# Recognition of a bacterial iron chaperone by a minibinder

The target was an iron chaperone from Lactobacillaceae: MNAEILEYIDNISNAENRKKFKSIIDWTMTNYPKLDMRMAWNQPTFTDHGTFIVSYKSTIDHISVTSEVYTIQKFTKEIRNSGYKYGKMTYQIPYSENFDSKLLQTLIDFNISDKRDTTRFWRKNSDA

The starting design was a 69-residue minibinder: QFTAQEEYEIPREFLLQAGLSDEEVEALFTAPDQEEALRELGEEDPDFSDDDLDLMLGMAREAKALAQQ

Backbone model:
Amino acid sequence: MNAEILEYIDNISNAENRKKFKSIIDWTMTNYPKLDMRMAWNQPTFTDHGTFIVSYKSTIDHISVTSEVYTIQKFTKEIRNSGYKYGKMTYQIPYSENFDSKLLQTLIDFNISDKRDTTRFWRKNSDA
Amino acid sequence: QFTAQEEYEIPREFLLQAGLSDEEVEALFTAPDQEEALRELGEEDPDFSDDDLDLMLGMAREAKALAQQ
């Protein structure tokens, strides 16, 4: 695990939140060993061949999962069915709940597959 | 050394994906108070969550910091 990512995790002051955040990072690394991991916008970010796949941010009461607008829109029903709050490009996994690994797999698998031929970091607006 | 446009390219594409116009993106990058500009955007479009706005702010701050080097 990258030293900057370890430092990010170590700076999560609440011990239970720190453990849960680390577990989603570890889960992502274990299930997607071919993804690259780096800090971007002061949060752990996973990429595949230079394109954005998923990113995570710790807050006081939840983990913020970042995807792209297209991906959130495509899976809005699944996100709602998990009971998670969401915006245009993020959804929230409360620290009070276990994270839904099947939902997260669905979003990551889709981005890996849909973006396999892209050379851009982000999807273009016109690809919507 | 580099133009501001070149240093902001990655954040620009993300903001356009989020639904900002070219004019809105430029206004955000040149705003004297980027946090206030983003809060006003959130008031205009309730589909933006607080997490969405925080992410966009983080991108703008990183791009600004790179431009000052």
């Amino acid at each position: 695990m990258n030293a900057e990512i370890l430092e990010y995790i170590d700076n999560i002051s609440n011990a239970e939140n720190r453990k849960k955040f680390k577990s989603i990072i570890d889960w992502t690394m274990t299930n997607y060993p071919k993804l690259d991991m780096r800090m971007a916008w002061n949060q752990p970010t996973f990429t595949d061949h230079g394109t954005f796949i998923v990113s995570y941010k710790s807050t006081i009461d939840h983990i913020s999962v970042t995807s792209e607008v297209y991906t959130i829109q495509k899976f809005t029903k699944e996100i709602r069915n998990s009971g998670y709050k969401y915006g245009k490009m993020t959804y929230q996994i409360p620290y009070s709940e276990n994270f839904d690994s099947k939902l997260l797999q669905t979003l990551i698998d889709f981005n890996i597959s849909d973006k396999r031929d892209t050379t851009r970091f982000w999807r273009k607006n016109s690809d919507a | 050394q580099f133009t501001a446009q070149e240093e902001y390219e990655i954040p620009r594409e993300f903001l356009l994906q989020a639904g900002l116009s070219d004019e809105e993106v430029e206004a955000l990058f040149t705003a004297p108070d980027q946090e206030e500009a983003l809060r006003e955007l959130g008031e205009e479009d309730p589909d933006f969550s607080d997490d969405d706005l925080d992410l966009m702010l983080g991108m703008a701050r990183e791009a600004k910091a790179l431009a000052q080097q």

The site consisted largely of three target loops, containing Trp41, Gly87 to Met89, and Arg120 to Trp122, together with neighbouring strands. Binder helix 1 laid Ile10 and Phe14 against target Trp122, while helix 4 ran from a polar patch around target His62, Thr90 and Gln92 to target Trp41. The binder loop preceding helix 4 met target Lys88.

All structures and binding effects described here were predicted by computation, and none was measured. Every change was made in the binder, and each mutant was compared with the parent, the best design up to that point.

## 1. Phe48His

Binder Phe48, which rested on target Lys88 and Met89 from the loop before helix 4, became histidine. The mutant was about as good a predicted binder as the parent, which was retained. His48 touched Lys88 but not Met89, suggesting that a smaller, more polar ring could serve here.

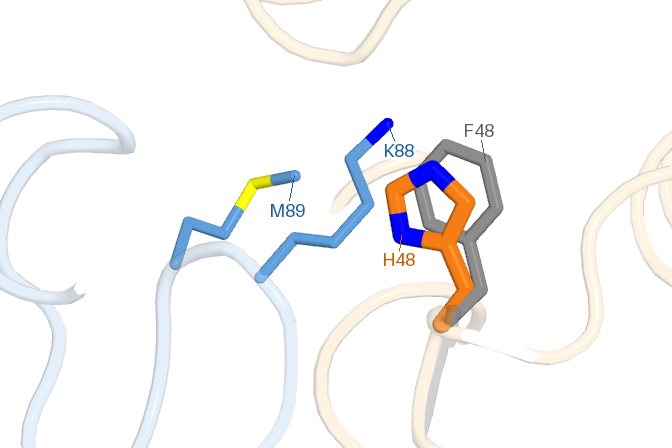
Phe48His beside target Lys88 and Met89, with the old side chain gray, the new one orange and target residues blue. Only one of the repeated predictions is pictured each time, with dashes for its possible hydrogen bonds; the text follows the consensus of the predictions, so the two can differ.

## 2. Ser49Leu and Met59Phe

Ser49Leu replaced a loop residue hydrogen-bonded to target Thr90, and Met59Phe a helix 4 residue lying against target Trp41 and Trp122. Predicted binding was essentially unchanged, and neither change was kept.

Leu49 traded the hydrogen bond for packing against target Tyr86, Gly87 and Gln92, while Phe59 met both tryptophans. The new packing may have offset the lost bond and a few losses elsewhere.

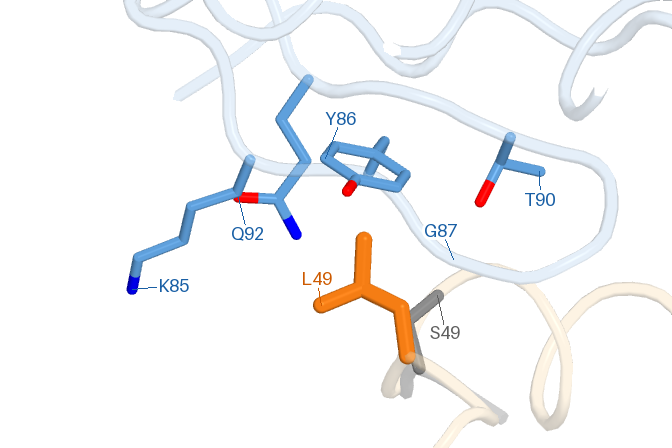
Ser49Leu with target Tyr86, Gly87, Thr90 and Gln92.

## 3. Asp47Glu, Ser49Asn and Asp52Lys

In the binder loop, Asp47 had touched target Lys88 and Ser49 had bonded to target Thr90. Asp52, in helix 4, had nestled against target Gly87 to Met89, hydrogen-bonding to the backbone of Lys88, Met89 and Thr90 and to the Thr90 side chain. Replacing all three gave a far poorer predicted binder, which was discarded.

The mutant could not be placed reliably on the target. Backbone NH groups suit a carboxylate, whereas lysine's ammonium group cannot accept their hydrogen bonds, so Asp52Lys was a plausible cause, although it was not tested alone.

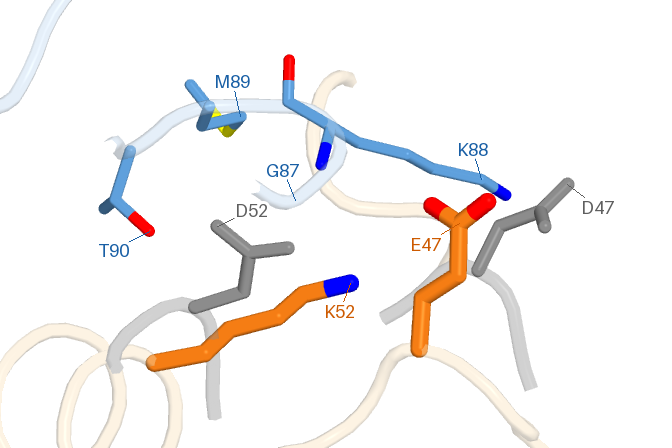
Asp52Lys and Asp47Glu with target Gly87 to Thr90.

## 4. Pro11Ile and Met56Ile

Isoleucine replaced both Pro11, a helix 1 residue with no consistent target contact, and Met56, which only grazed target Met89 from helix 4. The result was a better predicted binder and became the parent.

Ile11 packed against target Trp41 and Ile56 against Met89, and binder Glu7 gained a salt bridge to target Arg38. Added hydrophobic contact probably helped, and removing proline may have steadied the helix, but the contributions could not be separated.

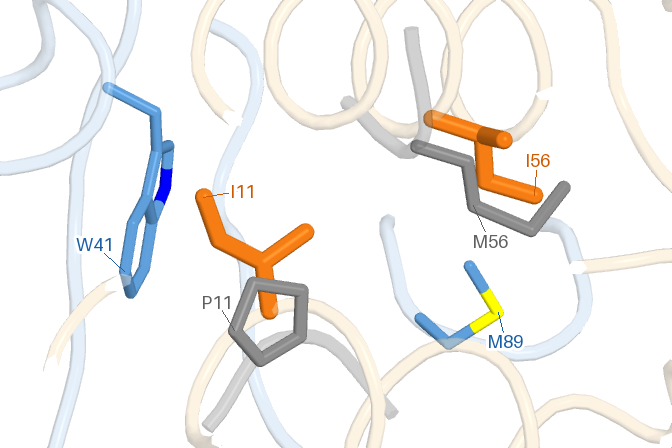
Met56Ile and Pro11Ile with target Trp41 and Met89.

## 5. Glu7Pro, Asp54Glu and Met59Trp

These changes affected Glu7 in helix 1, paired with target Arg38, and two helix 4 residues: Asp54, which brushed target Lys57, and Met59, on target Trp41 and Trp122. The mutant was a poorer predicted binder, so the parent stood.

Pro7 lost the salt bridge, and binder Ile56 left target Met89. Glu54 and Trp59 kept their predecessors' partners, and the binder's N-terminal end gained contacts with target Arg120 and Phe121. Proline may have disturbed helix 1, or tryptophan may have crowded a space that had accepted phenylalanine.

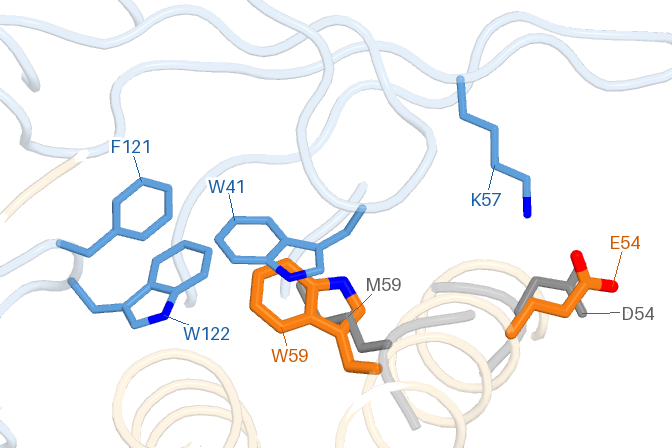
Met59Trp and Asp54Glu with target Trp41, Lys57, Phe121 and Trp122.

## 6. Asp52Arg

Binder Asp52, hydrogen-bonded along target Lys88 to Thr90, was changed on its own to arginine. This made a far poorer predicted binder, and the change was dropped. No dependable binding arrangement emerged. The single change showed that this position mattered, most likely because a long, positive side chain could not replace a compact acceptor facing the target backbone.

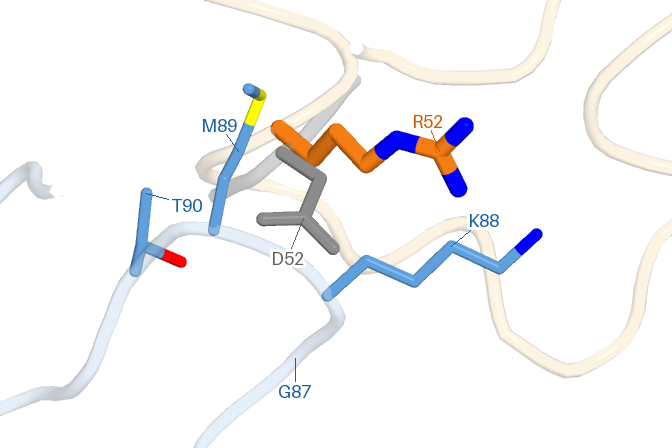
Asp52Arg with target Gly87 to Thr90.

## 7. Ala18Val, Asp52Gln and Leu55Ala

Asp52Gln, at the same stretch of target backbone, was combined with Ala18Val in helix 1 and Leu55Ala in helix 4. Ala18 had touched target Met89 and bonded through its backbone to target Lys88; Leu55 had rested on target Thr66. The parent was kept, as the mutant was a much poorer predicted binder.

Its position on the target was uncertain. Neutral glutamine may have been an inadequate substitute for aspartate, although the other changes could have contributed.

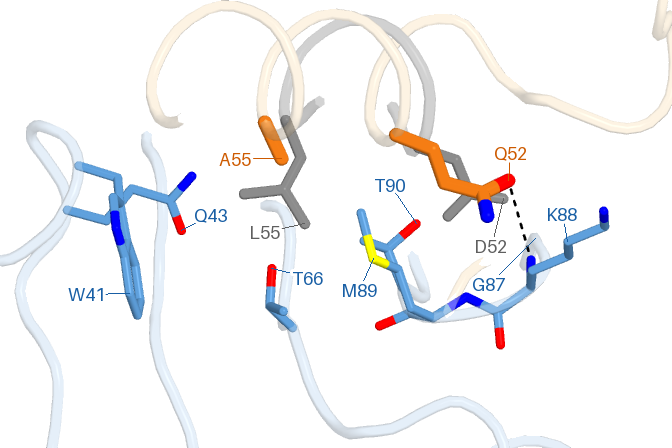
Asp52Gln and Leu55Ala with target Trp41, Gln43, Thr66 and Gly87 to Thr90.

## 8. Asp45Asn

Asp45Asn neutralized a binder loop residue that formed a salt bridge with target Lys88. The mutant was neither a better nor a poorer predicted binder and was not adopted. Asn45 made no lasting target contact, while binder Glu13 gained one with target Trp122. The bridge appeared dispensable, as ion pairs exposed to water often are.

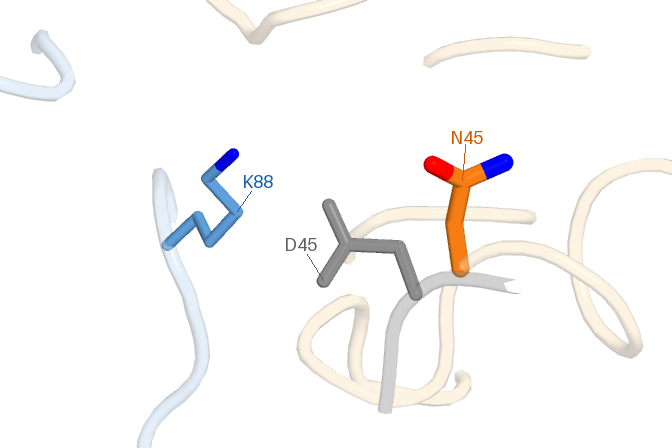
Asp45Asn with target Lys88.

## 9. Phe48Glu and Glu62Asp

Phe48Glu removed the loop's aromatic ring from target Lys88 and Met89, and Glu62Asp shortened a helix 4 side chain bonded to the backbone of target Trp41. Together they produced a far poorer predicted binder and were abandoned.

Glu48 touched only Lys88, and Asp62 lay against Trp41 without the hydrogen bond. Because His48 had given up Met89 harmlessly, that loss was an unlikely explanation. Another negative charge in an already acidic loop may have been costly, though Asp62 could not be excluded.

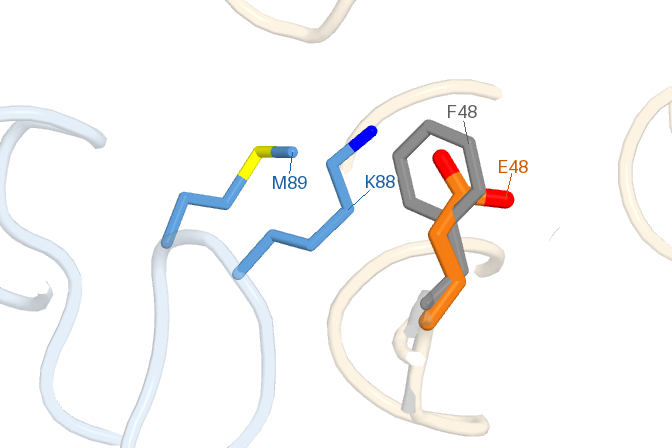
Phe48Glu with target Lys88 and Met89.

## 10. Ile10Phe and Leu55Phe

Phenylalanine replaced Ile10 in helix 1, which contacted target Trp41, Phe121 and Trp122, and Leu55 in helix 4, which contacted target Thr66. A poorer predicted binder resulted, leaving the parent in place.

Phe10 kept a backbone hydrogen bond to Trp122 but packed only against Phe121. Phe55 added target Trp41 and Gln43, while binder Phe2 and Glu7 lost target Arg38. One or both rings may have been too bulky to preserve the surrounding fit.

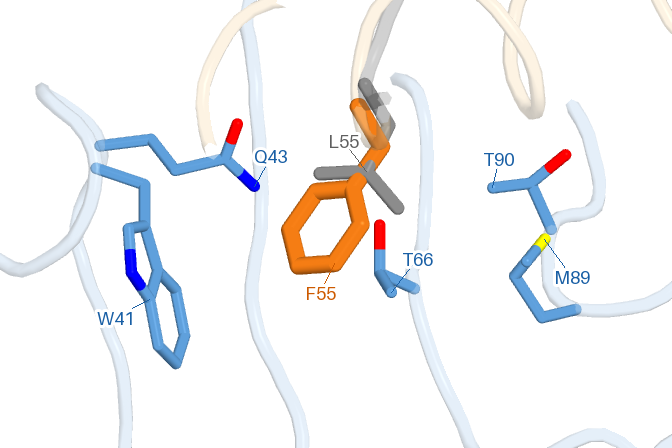
Leu55Phe with target Trp41, Gln43 and Thr66.

## 11. Gly58Val

Gly58, in binder helix 4, had no persistent target contact and was changed to valine. The mutant was a better predicted binder and took over as parent.

Val58 reached target Trp41, and binder Asp51 regained packing against target Ser64. The gain belonged to this one change, probably because valine covered part of the indole ring that glycine could not reach.

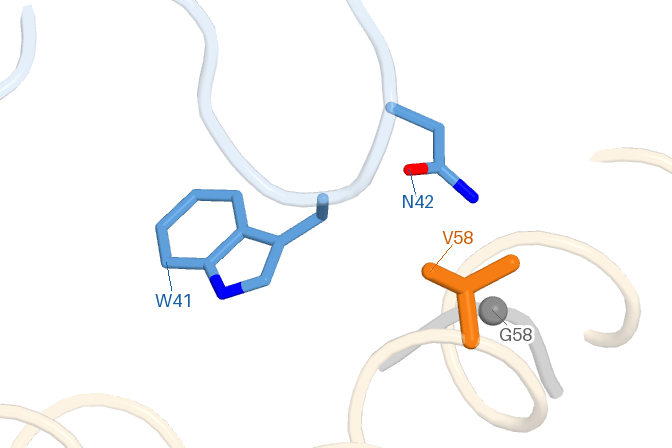
Gly58Val with target Trp41 and Asn42.

## 12. Glu40Arg, Asp47Glu and Glu62Arg

Of the binder residues changed here, Glu40 in helix 3 had no regular target partner, Asp47 touched target Lys88, and Glu62 by now only skimmed target Trp41. The combination proved a better predicted binder, and all three changes were carried forward.

Arg62 packed against Trp41, to which binder Glu7 gained a hydrogen bond. Glu47 stayed on Lys88, and Arg40 found no steady partner. Arginine often pairs favorably with aromatic rings, which offered one explanation; the binder's reduced negative charge offered another.

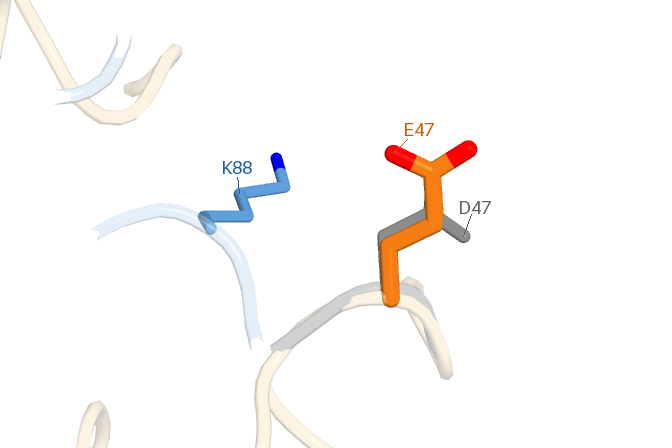
Asp47Glu with target Lys88.

## 13. Glu13Ile

In binder helix 1, isoleucine replaced Glu13, the salt-bridge partner of target Arg120. Predicted binding stayed about level, and the parent was retained. Ile13 lay against target Trp122 instead, so either the bridge contributed little or the new packing compensated for it.

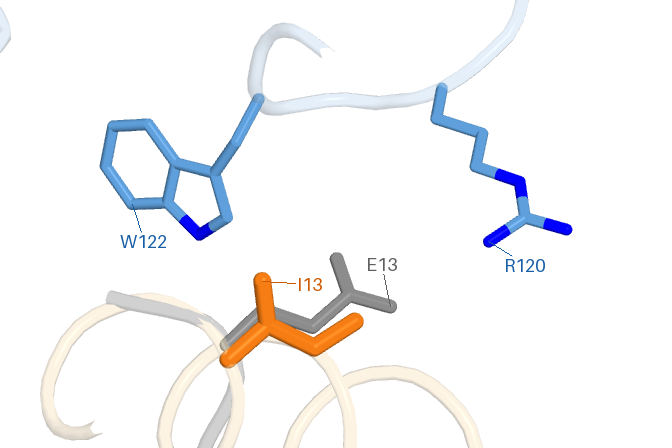
Glu13Ile with target Arg120 and Trp122.

## 14. Gln1Glu, Asp52Val and Val58Ser

Before these changes, binder Gln1 scarcely reached target Arg38, Asp52 bonded along target Lys88 to Thr90, and Val58 lay on target Trp41. The mutant was a poorer predicted binder and was set aside.

Val52 touched Met89 and Thr90 without hydrogen bonds, and binder Asp51 lost some packing. Ser58 kept Trp41 and bonded to target Asn42, while Glu1 remained marginal. Loss of the carboxylate at position 52 again seemed the likeliest cause, although this time a defined complex survived.

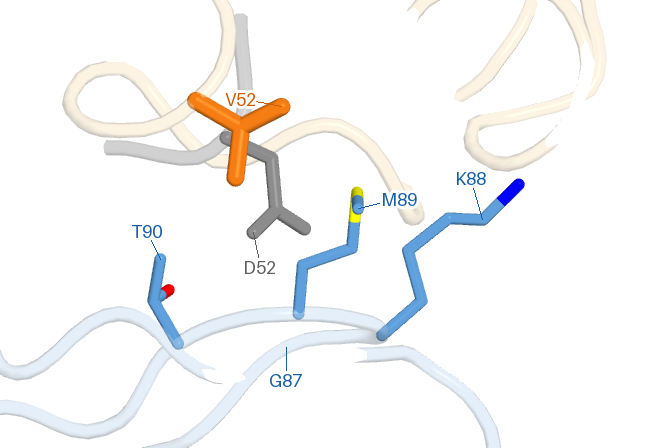
Asp52Val with target Gly87 to Thr90.

## 15. Glu13Asp

Glu13Asp shortened the helix 1 side chain paired with target Arg120. It gave a comparable predicted binder and was not kept. Asp13 preserved the salt bridge, and binder Ala18 and Phe48 regained target Met89. Together with Glu13Ile, this suggested a permissive position.

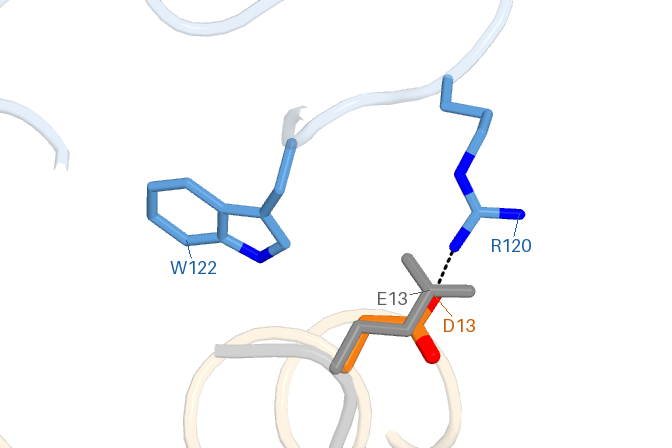
Glu13Asp with target Arg120 and Trp122.

## 16. Phe2Asn and Ser49Pro

Phe2Asn replaced a ring near the binder's N terminus that contacted target Arg38, Trp41 and Phe121, while Ser49Pro replaced the loop residue bonded to target Thr90. The mutant was a far poorer predicted binder and went no further.

Neither new residue held a target contact, and binder Glu47 lost target Lys88. Since the Thr90 bond had been expendable in mutant 2, lost aromatic packing or distortion of the loop by proline seemed more likely causes.

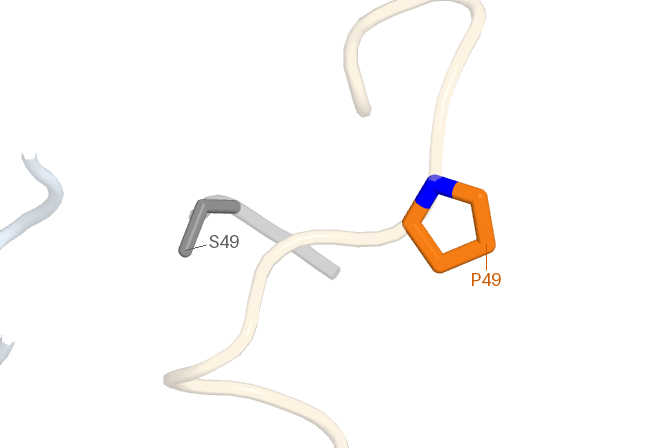
Ser49Pro, with the old binder laid onto the new pose and no target residue near enough to draw.

## 17. Ile10Ala

Ile10Ala trimmed the helix 1 side chain that met target Trp41, Phe121 and Trp122. Mutant and parent were similar predicted binders, and the parent remained. Ala10 kept the Trp41 contact and the backbone bond to Trp122, while binder Glu7 gained packing against Trp41. The isoleucine's additional contacts apparently contributed little or were readily compensated.

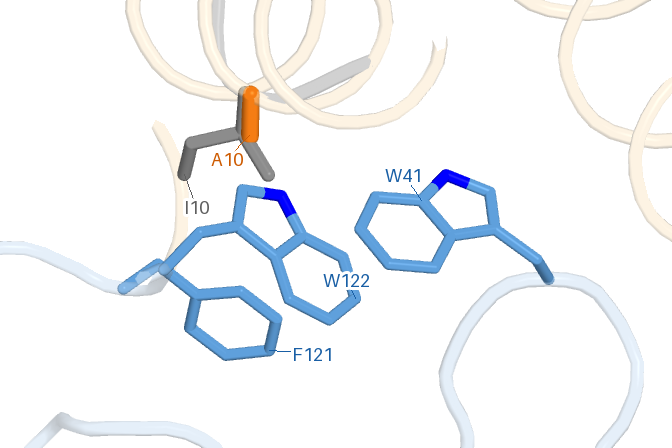
Ile10Ala with target Trp41, Phe121 and Trp122.

## The resulting design and the target's preferences

The best design was mutant 12, a far better predicted binder than the start, with a confidently modelled interface. It carried Pro11Ile, Glu40Arg, Asp47Glu, Met56Ile, Gly58Val and Glu62Arg.

Its sequence was: QFTAQEEYEIIREFLLQAGLSDEEVEALFTAPDQEEALRRLGEEDPEFSDDDLDLILVMARRAKALAQQ

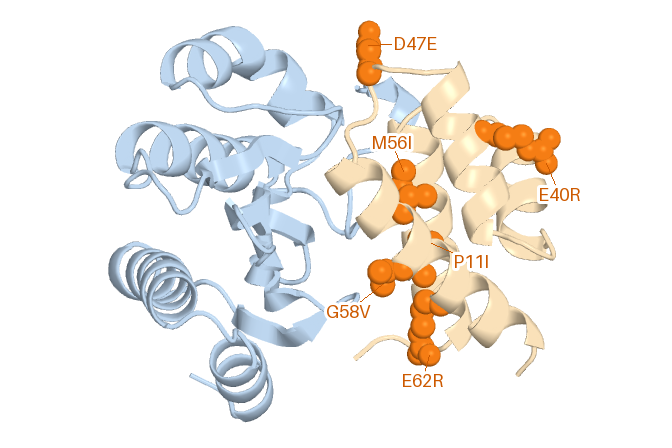
The whole final complex, with the target pale blue, the binder pale orange and side chains that differ from the start as orange spheres.

The predictions favored a polar anchor flanked by hydrophobic packing. The anchor was binder Asp52, a short carboxylate against the backbone of target Lys88 to Thr90; every mutant lacking it was a poorer predicted binder. Beside it, Asp51 bonded to target His62, Ser64 and Gln92, but was never varied.

Around target Trp41, the predictions favored a compact hydrophobic side chain at binder position 58. Ile11 and Arg62 at the same tryptophan, and Ile56 at target Met89, were favored as parts of combined changes. Binder Phe2, Phe14, Leu55 and Met59 supplied further nonpolar packing, although their individual worth was not established. Position 48 accepted either phenylalanine or histidine, position 10 tolerated alanine, and the salt bridges from positions 13 and 45 were each dispensable.

The predictions argued most clearly against replacing Asp52, especially with a positive residue. Less certainly, because these changes came in combinations, they disfavored proline at binder positions 7 or 49, an acid at 48, loss of the ring at 2, and oversized side chains near target Trp41, namely phenylalanine at 10 or 55 and tryptophan at 59.